# Designing a minibinder against CbiX from Campylobacterales: a residue-by-residue walkthrough

The target is the cobalamin biosynthesis protein CbiX, and the chosen site poses a mixed chemical problem. A small greasy patch sits among many acidic side chains, with a few basic ones at the edges. A binder has to cover the patch without wasting its polar neighbours, and it has to place positive charge where the target is negative without crowding the target's own lysine and arginine. The binder here is a 63-residue minibinder built from helices.

Target sequence: MSKKIAVVLIAHGSKRSESNEEFIRLVKKVKEEDTHFCAVEFAFLELAKPSIEDSIDKLHQMKMDEVYLYPYFLNSGKHVAVDIPKIAREMQLGIEDMKIEVLKHFGESQSIAKIISHDLKSLSFLKLN

Starting binder sequence: NLTLEEQPIAITAQLPRMRRAVGEGDRAAAGRAFARLYKVLSKSASQETLDRITREFEEIMAQ

Folding the sequences together gives this model.
Amino acid sequence: MSKKIAVVLIAHGSKRSESNEEFIRLVKKVKEEDTHFCAVEFAFLELAKPSIEDSIDKLHQMKMDEVYLYPYFLNSGKHVAVDIPKIAREMQLGIEDMKIEVLKHFGESQSIAKIISHDLKSLSFLKLN
Amino acid sequence: NLTLEEQPIAITAQLPRMRRAVGEGDRAAAGRAFARLYKVLSKSASQETLDRITREFEEIMAQ
């Protein structure tokens, strides 16, 4: 059988539930895309459930072979550079039959400049009939 | 196998998670976390370490 691969999109989390719900809706849209992942989950670093650890536990229960953590952050601050990798390392020490790997964060995507440029091109400057 | 340096790191990462799970009413999650930790540690940890984490887990489950 092929390897069972899952991804967890990670947001900071917010006391403002509307912010968390926007993220959850995005993750559902990502799940609906044509991907090869067995599962596409979400997690929050702080202030909301599930935690990163909760999502890893769930995926381990589901017998995933590999889990990739995708930080949904624009910049590589302390959370991206330190906190999330530390959680991944510590969880990995307690789990031997599932690989946990941290991906480059969303803001490092090669597509970001194209997305921004595309959205800005919707401004119809100087276009005449 | 965990090294002697890695053993306390794994323990200090997992015990608080077990306590949180029990406090949230999810004793099954605590049990799964303990079983995983024990399996990994049993490959290289001393019996003293295994007995200690088992006592810690039993105390967590008794709350």

On the target, the greasy part centres on Leu93, with Met91, Gly94 and Ile95 close by. Glu53, Asp54, Asp57, Glu90, Glu96 and Asp97 supply the negative charge, Lys49 and Arg89 the positive. In the starting binder, Leu2 and the first helix (Glu6, Ile9, Ala10) cover target Leu93, while Arg17 on that helix and Arg32, Arg36, Lys39 and Lys43 on the second helix pair with target acids.

Structures and outcomes alike are computed estimates, and only experiments could confirm them. Each step below is compared with the parent sequence, meaning the best design up to that point.

## Step 1: Arg20→Ile/Arg32→Tyr

This pair of changes ranked worse, so the starting design remained the parent sequence. On the first helix, Arg20 had sat near target Lys49, an unfavourable meeting of like charges. Arg32, on the second helix, had formed a salt bridge with target Asp57 and a hydrogen bond to Gln61. The model could not place the variant reliably, so its new contacts are unknown. A likely reason is the lost charge at position 32, since tyrosine cannot form a salt bridge with Asp57, but the two changes were not separated.

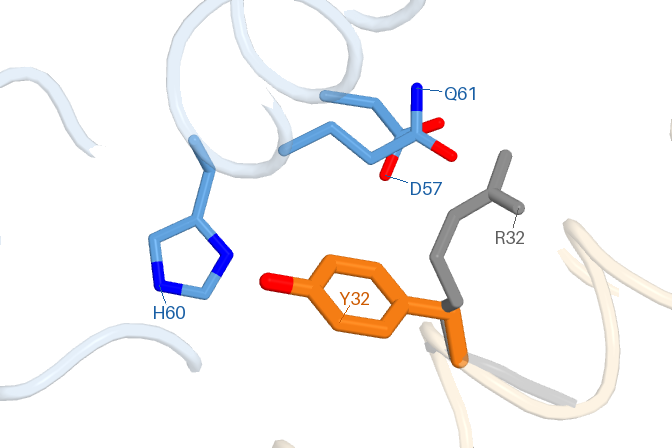
Arg32→Tyr near target Asp57, His60 and Gln61, with the old side chain in gray, the new one in orange and the target in blue; the variant is laid onto the earlier design's pose. Dashes in these pictures mark polar contacts in a single prediction; some don't hold up in repeat predictions, and the text doesn't count them.

## Step 2: Pro8→Glu/Arg17→Tyr

The modelled interaction got much stronger, and this double variant became the parent sequence. Both positions are on the first helix. Position 8 had no steady target contact before or after. Arg17 had packed on target Glu53 and Asp57, paired with Asp54 and Asp57, and hydrogen-bonded to the backbone of Glu53. Tyr17 gave up the salt bridges but still packed on Glu53 and made a hydrogen bond to Asp54. Tyrosine may suit this spot because it combines a broad aromatic surface with a polar hydroxyl, though the share owed to Glu8 is unknown.

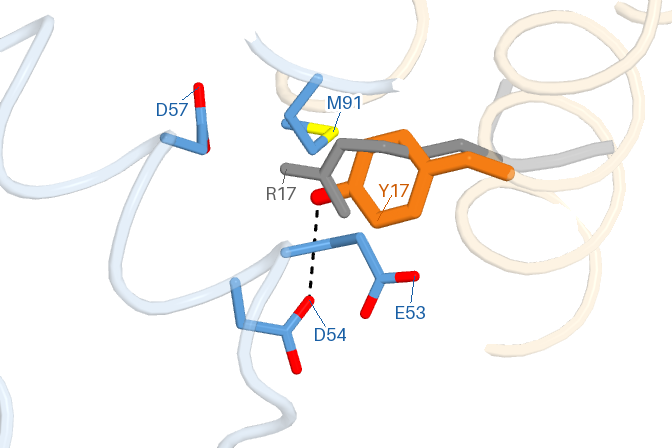
Arg17→Tyr beside target Glu53, Asp54, Asp57 and Met91.

## Step 3: Ala13→Thr/Lys43→Leu

Together these changes ranked far worse, and the parent sequence was kept. Thr13, on the first helix, still packed on target Glu90 as Ala13 had. Lys43, on the second helix, had formed a salt bridge with target Glu96, whereas Leu43 had no steady contact. Lys39 picked up a salt bridge with Asp97, which evidently did not compensate. Losing a positive charge opposite Glu96 is the plainest candidate cause, but the threonine cannot be cleared.

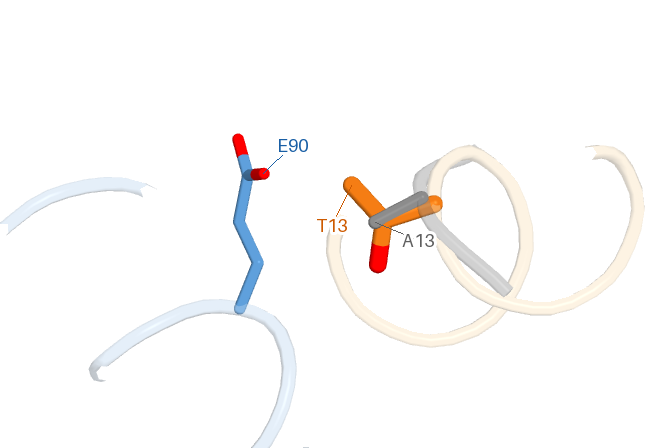
Ala13→Thr next to target Glu90.

## Step 4: Arg20→Phe/Arg32→Leu/Arg36→Tyr/Lys43→Tyr

The four changes were predicted to destabilize the complex strongly, and none was carried forward. In the parent sequence, each of these side chains paired with a target acid: Arg20 with Glu53, Arg32 and Arg36 with Asp57, and Lys43 with Glu96. Arg36 also packed on His60 and Ile95. No dependable pose came out for the variant. Removing four positive charges from a surface facing so many acids probably explains the drop, without showing which loss mattered most.

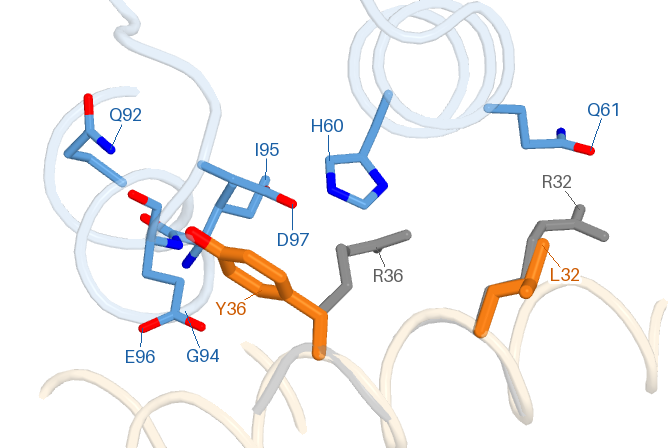
Arg36→Tyr and Arg32→Leu near target His60, Gln61, Gln92, Gly94, Ile95, Glu96 and Asp97, laid onto the earlier design's pose.

## Step 5: Leu2→Ile/Gln14→Tyr/Arg36→His/Val40→Tyr

This combination ranked far worse, leaving the parent sequence unchanged. Leu2 had covered target Leu93, Gln14 had hydrogen-bonded to the backbone of Glu90, Arg36 had paired with Asp57, and Val40 had nestled against Gly94, Ile95 and Glu96. The variant's placement was too uncertain to read. Two of the changes put bulky tyrosines where smaller side chains had fitted, so crowding is one possible cause among several.

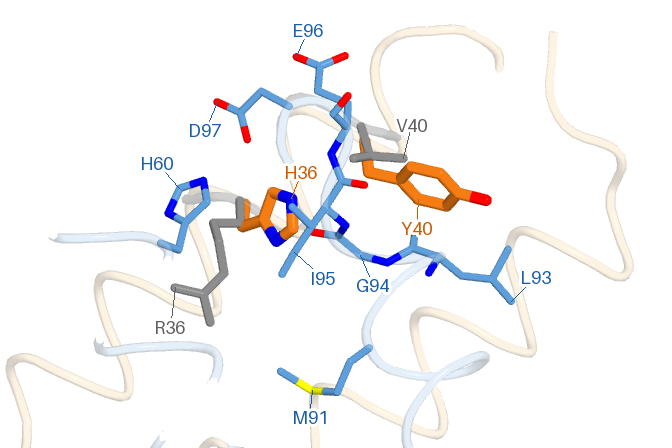
Arg36→His and Val40→Tyr around target His60, Met91, Leu93, Gly94, Ile95, Glu96 and Asp97, laid onto the earlier design's pose.

## Step 6: Glu24→Arg

Reversing this charge left the ranking essentially level, and the parent sequence stayed in place. Glu24, toward the end of the first helix, had formed a salt bridge with target Lys49. Arg24 sat close to that same lysine, like charge against like, but gained a salt bridge with target Asp54. One favourable pairing seems to have been traded for another, which would fit the lack of a clear change.

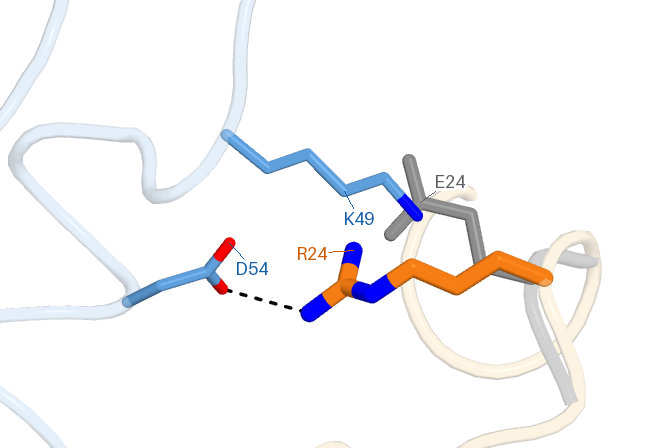
Glu24→Arg between target Lys49 and Asp54.

## Step 7: Glu6→Val

This single change was expected to reduce affinity sharply, and the parent sequence was retained. Glu6, near the start of the first helix, had packed on target Leu93. Val6 kept only a marginal contact with it, while Gln14 gained packing on Gly94. Although valine is the greasier residue, it is also shorter, so it probably covers less of the leucine.

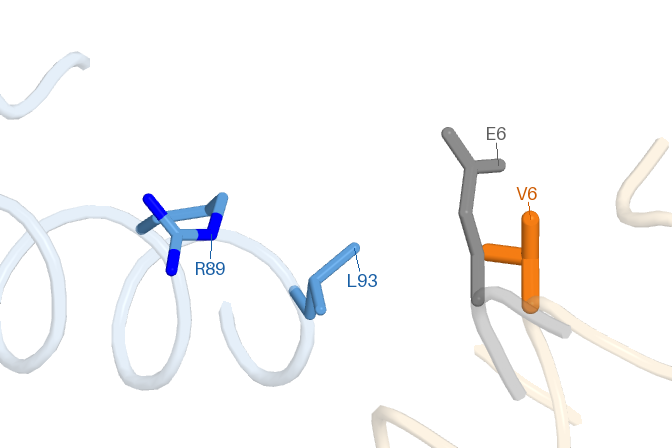
Glu6→Val near target Arg89 and Leu93.

## Step 8: Glu6→Asp/Glu24→Tyr/Leu37→Gln/Lys43→Asp

The modelled interaction became far weaker with these four changes, and the parent sequence was not replaced. Asp6 still packed on target Leu93 and formed a salt bridge with Arg89. Tyr24 packed on Lys49 but could no longer pair with it. Leu37 had made only a slight contact with Gly94, and Gln37 made none that lasted. Asp43 lost the salt bridge that Lys43 had held with Glu96. Elsewhere, Ala10 let go of Leu93, and Gln14 lost its hydrogen bond to the Glu90 backbone. Placing a negative charge at position 43, where the target is acidic, is a plausible contributor, but the changes were never separated.

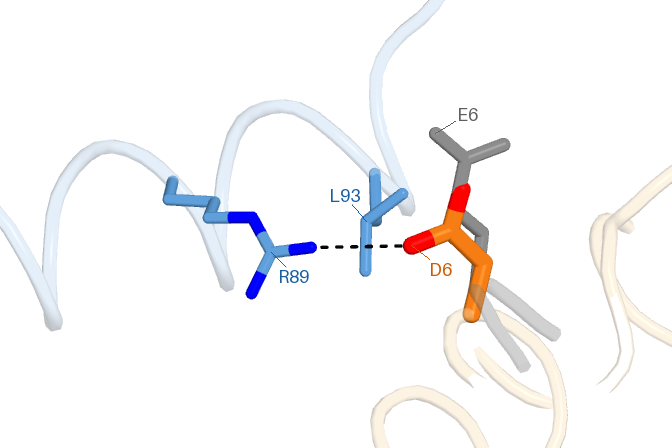
Glu6→Asp near target Arg89 and Leu93.

## Step 9: Leu2→Met

Despite its modest look, this change ranked far worse, and leucine stayed in the parent sequence. Position 2 lies in the loop before the first helix. Both Leu2 and Met2 packed on target Leu93, so the listed contacts do not account for the size of the drop.

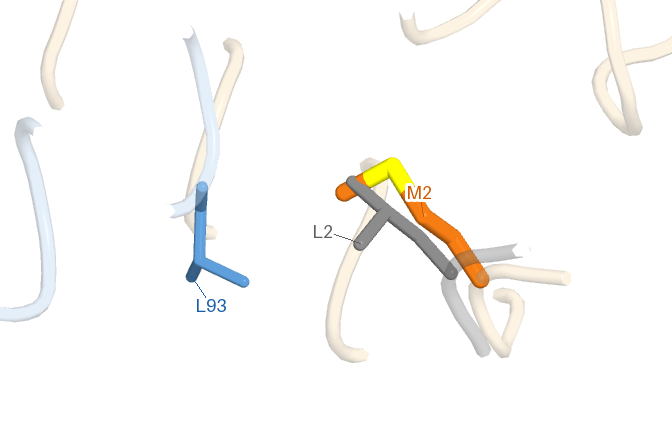
Leu2→Met against target Leu93.

## Step 10: Arg36→Asp

Here the complex was predicted to be strongly destabilized, and the parent sequence held. Arg36, on the second helix, had formed a salt bridge with target Asp57 and packed on His60 and Ile95. With aspartate there, the model gave no trustworthy placement. The likely reason is charge: an acid now faces an acid where an attractive pair had been.

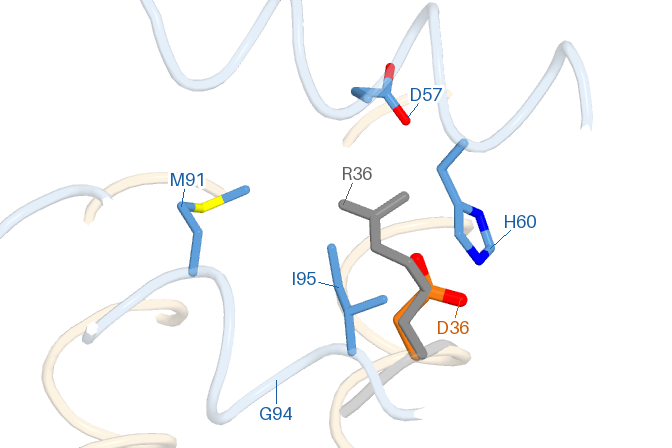
Arg36→Asp near target Asp57, His60, Met91, Gly94 and Ile95, laid onto the earlier design's pose.

## Step 11: Ala21→Ser/Gly23→Ala/Ala29→Lys/Asp51→Asn

This set ranked better, and all four changes passed into the parent sequence. Positions 21 and 23 on the first helix and 51 on the third had no steady target contact before or after. Ala29, on the second helix, had only grazed target Asp57, whereas Lys29 packed on Asp54 and formed a salt bridge with it. That new pairing of opposite charges is the only visible gain at the interface, though the other three changes may have helped in ways the contacts do not show.

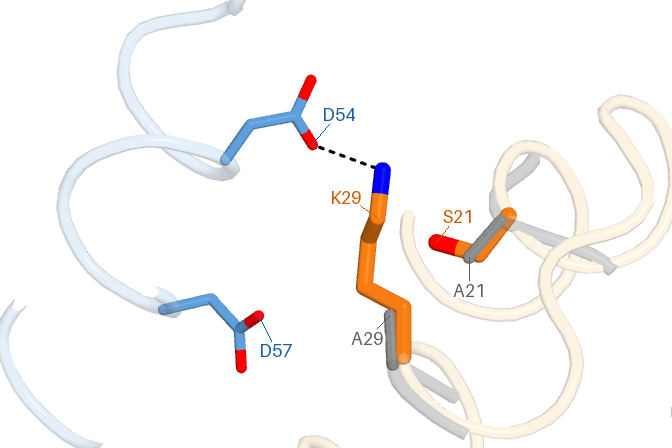
Ala29→Lys and Ala21→Ser, with target Asp54 and Asp57.

## Step 12: Asn1→Gly

Swapping the first residue made no real difference to the ranking, and Asn1 was kept. Neither asparagine nor glycine had a steady contact with the target. A position this detached would be expected to matter little.

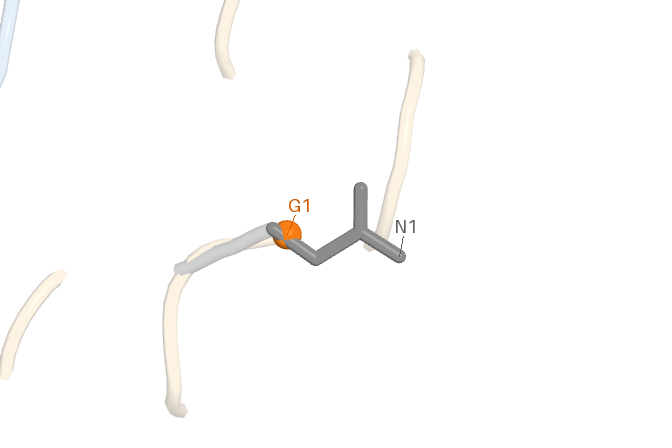
Asn1→Gly at the start of the binder, with no target residue close enough to be drawn.

## Step 13: Lys29→Glu

Affinity was expected to fall heavily with this change, so Lys29 remained in the parent sequence. The lysine had packed on target Asp54 and paired with it. Once glutamate took its place, the predicted pose was no longer dependable. Repulsion between glutamate and the nearby acids is the probable cause.

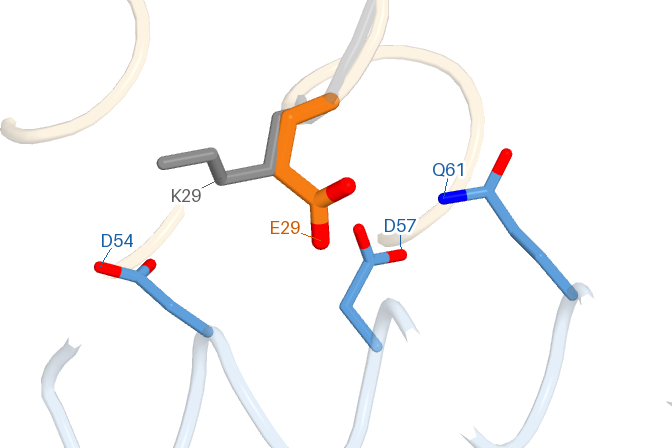
Lys29→Glu near target Asp54, Asp57 and Gln61, laid onto the earlier design's pose.

## Step 14: Arg32→Ile/Lys43→Trp

Both changes are on the second helix, and the pair ranked far worse; the parent sequence stood. Arg32 had formed a salt bridge with target Asp57 and packed on Gln61, while Lys43 had paired with Glu96. The variant's pose was not reliable enough to show replacements for these contacts. Two uncharged side chains cannot restore two lost salt bridges, which may explain the result without dividing the blame.

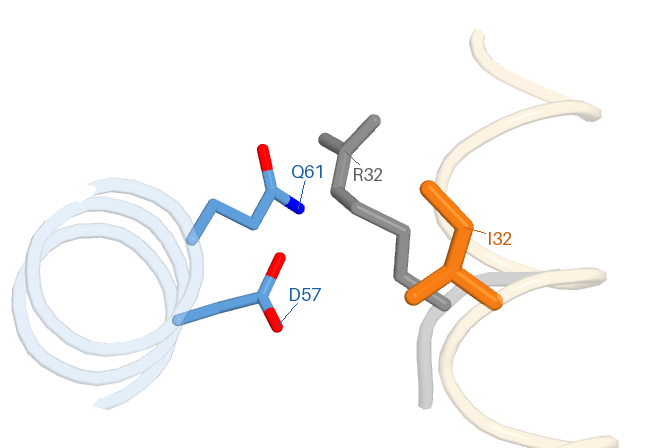
Arg32→Ile near target Asp57 and Gln61.

## Step 15: Val40→Ile

The modelled interaction got weaker, though less drastically than in many other steps, and valine was retained. Val40, on the second helix, had packed on target Gly94, Ile95 and Glu96, and Ile40 touched the same three residues. What disappeared was the packing of Leu2 on Leu93. Isoleucine is slightly larger, so a small shift in the fit is possible.

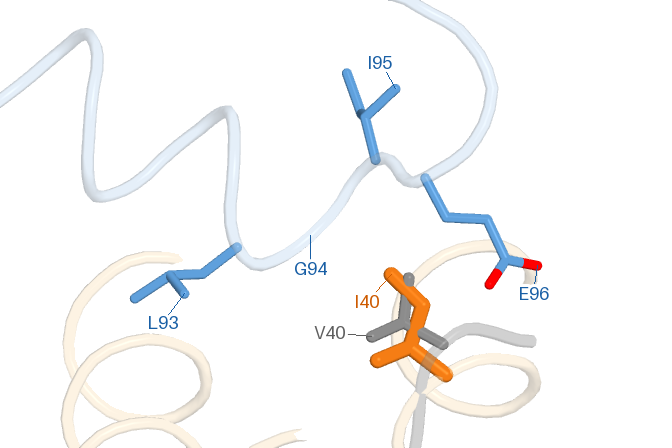
Val40→Ile against target Leu93, Gly94, Ile95 and Glu96.

## Step 16: Leu2→Ile/Arg20→Pro

This pair ranked far worse and was not carried forward. Leu2 had packed on target Leu93, and Arg20 had formed a salt bridge with Glu53. The model settled on no clear pose for the variant. Proline fits poorly inside a helix, so Pro20 may have disturbed the first helix as well as removing a charge, but the isoleucine changed at the same time.

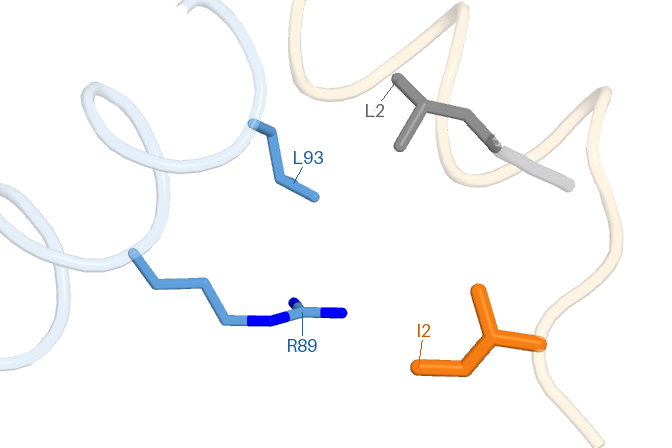
Leu2→Ile near target Arg89 and Leu93, laid onto the earlier design's pose.

## Step 17: Pro16→Lys

Replacing this proline was predicted to stabilize the complex, and Lys16 entered the parent sequence. Position 16 is on the first helix and had no steady target contact with either residue, so the interface does not explain the gain. An indirect effect is possible, since lysine is far more at home within a helix than proline.

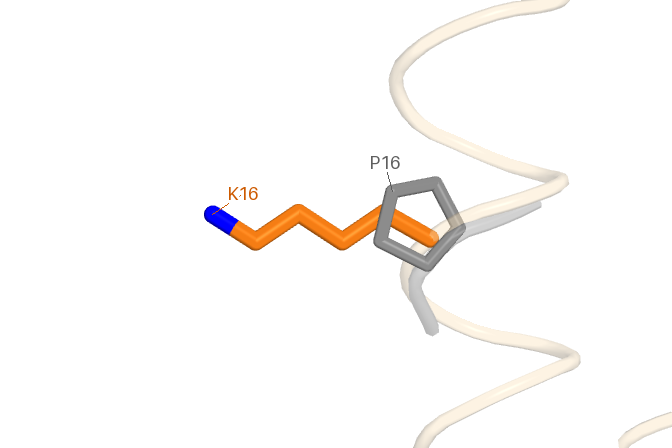
Pro16→Lys on the first helix, with no target residue close enough to be drawn.

## Step 18: Glu6→Gln/Ile9→Met/Arg36→Lys/Val40→Ile

The four changes ranked far worse together, and the parent sequence was left as it was. Glu6 had paired with target Arg89 and packed on Leu93, which Ile9 also covered. Arg36 had paired with Asp57, and Val40 had packed on Gly94, Ile95 and Glu96. No reliable pose emerged. Gln6 lacks the charge needed to pair with Arg89, which may be part of the cause, but Lys36 kept its positive charge and the result cannot be assigned to one position.

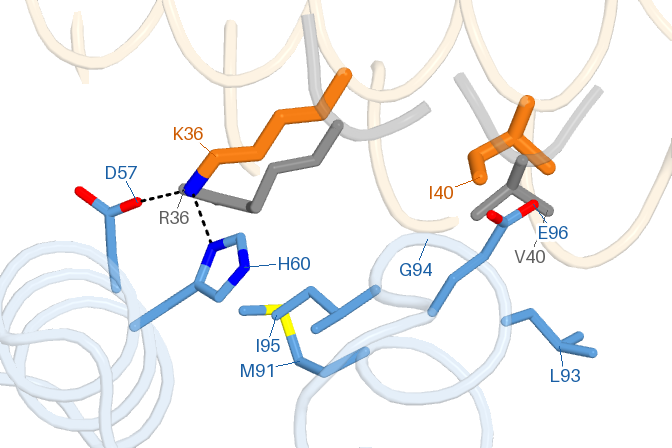
Arg36→Lys and Val40→Ile near target Asp57, His60, Met91, Leu93, Gly94, Ile95 and Glu96.

## The resulting design

The best-ranked design is the parent sequence from step 17. It ranked far better than the start and carries Pro8→Glu, Pro16→Lys, Arg17→Tyr, Ala21→Ser, Gly23→Ala, Ala29→Lys and Asp51→Asn.

Final binder sequence: NLTLEEQEIAITAQLKYMRRSVAEGDRAKAGRAFARLYKVLSKSASQETLNRITREFEEIMAQ

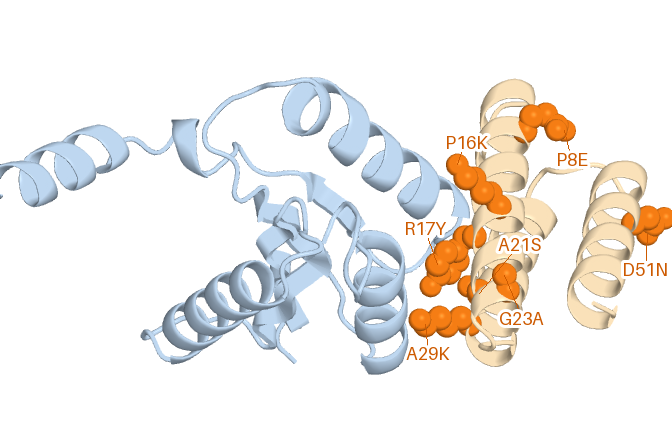
The whole final complex, with the target in pale blue, the binder in pale orange and the side chains that differ from the start as orange spheres.

## What this target wants from a binder

The predictions favor a close-fitting greasy contact around target Leu93. Leu2, Ile9 and Ala10 supply it, with Glu6 adding both packing and a salt bridge to Arg89. Leucine at position 2 and glutamate at position 6 look particularly sensitive, since methionine and valine, respectively, each ranked far worse alone. At position 40, valine suits the surface of Gly94, Ile95 and Glu96 better than the slightly larger isoleucine.

Around that patch, the predictions favor positive side chains facing the target's acids: Lys29 toward Asp54, Arg32 and Arg36 toward Asp57, and Lys39 and Lys43 toward Glu96. Negative charge is best avoided at positions 29 and 36, where it was tested alone. Every replacement of Arg32 or Lys43 also ranked worse, but always alongside other changes, so the case for those two is weaker. Position 24 is more tolerant, as glutamate and arginine ranked about equally.

Tyr17 is favored next to Glu53 and Asp54, with the caution that it arrived together with Glu8. Away from the interface, exchanging Pro16 for lysine helped without any new contact, a reminder that the helix presenting the side chains may matter as well as the side chains themselves.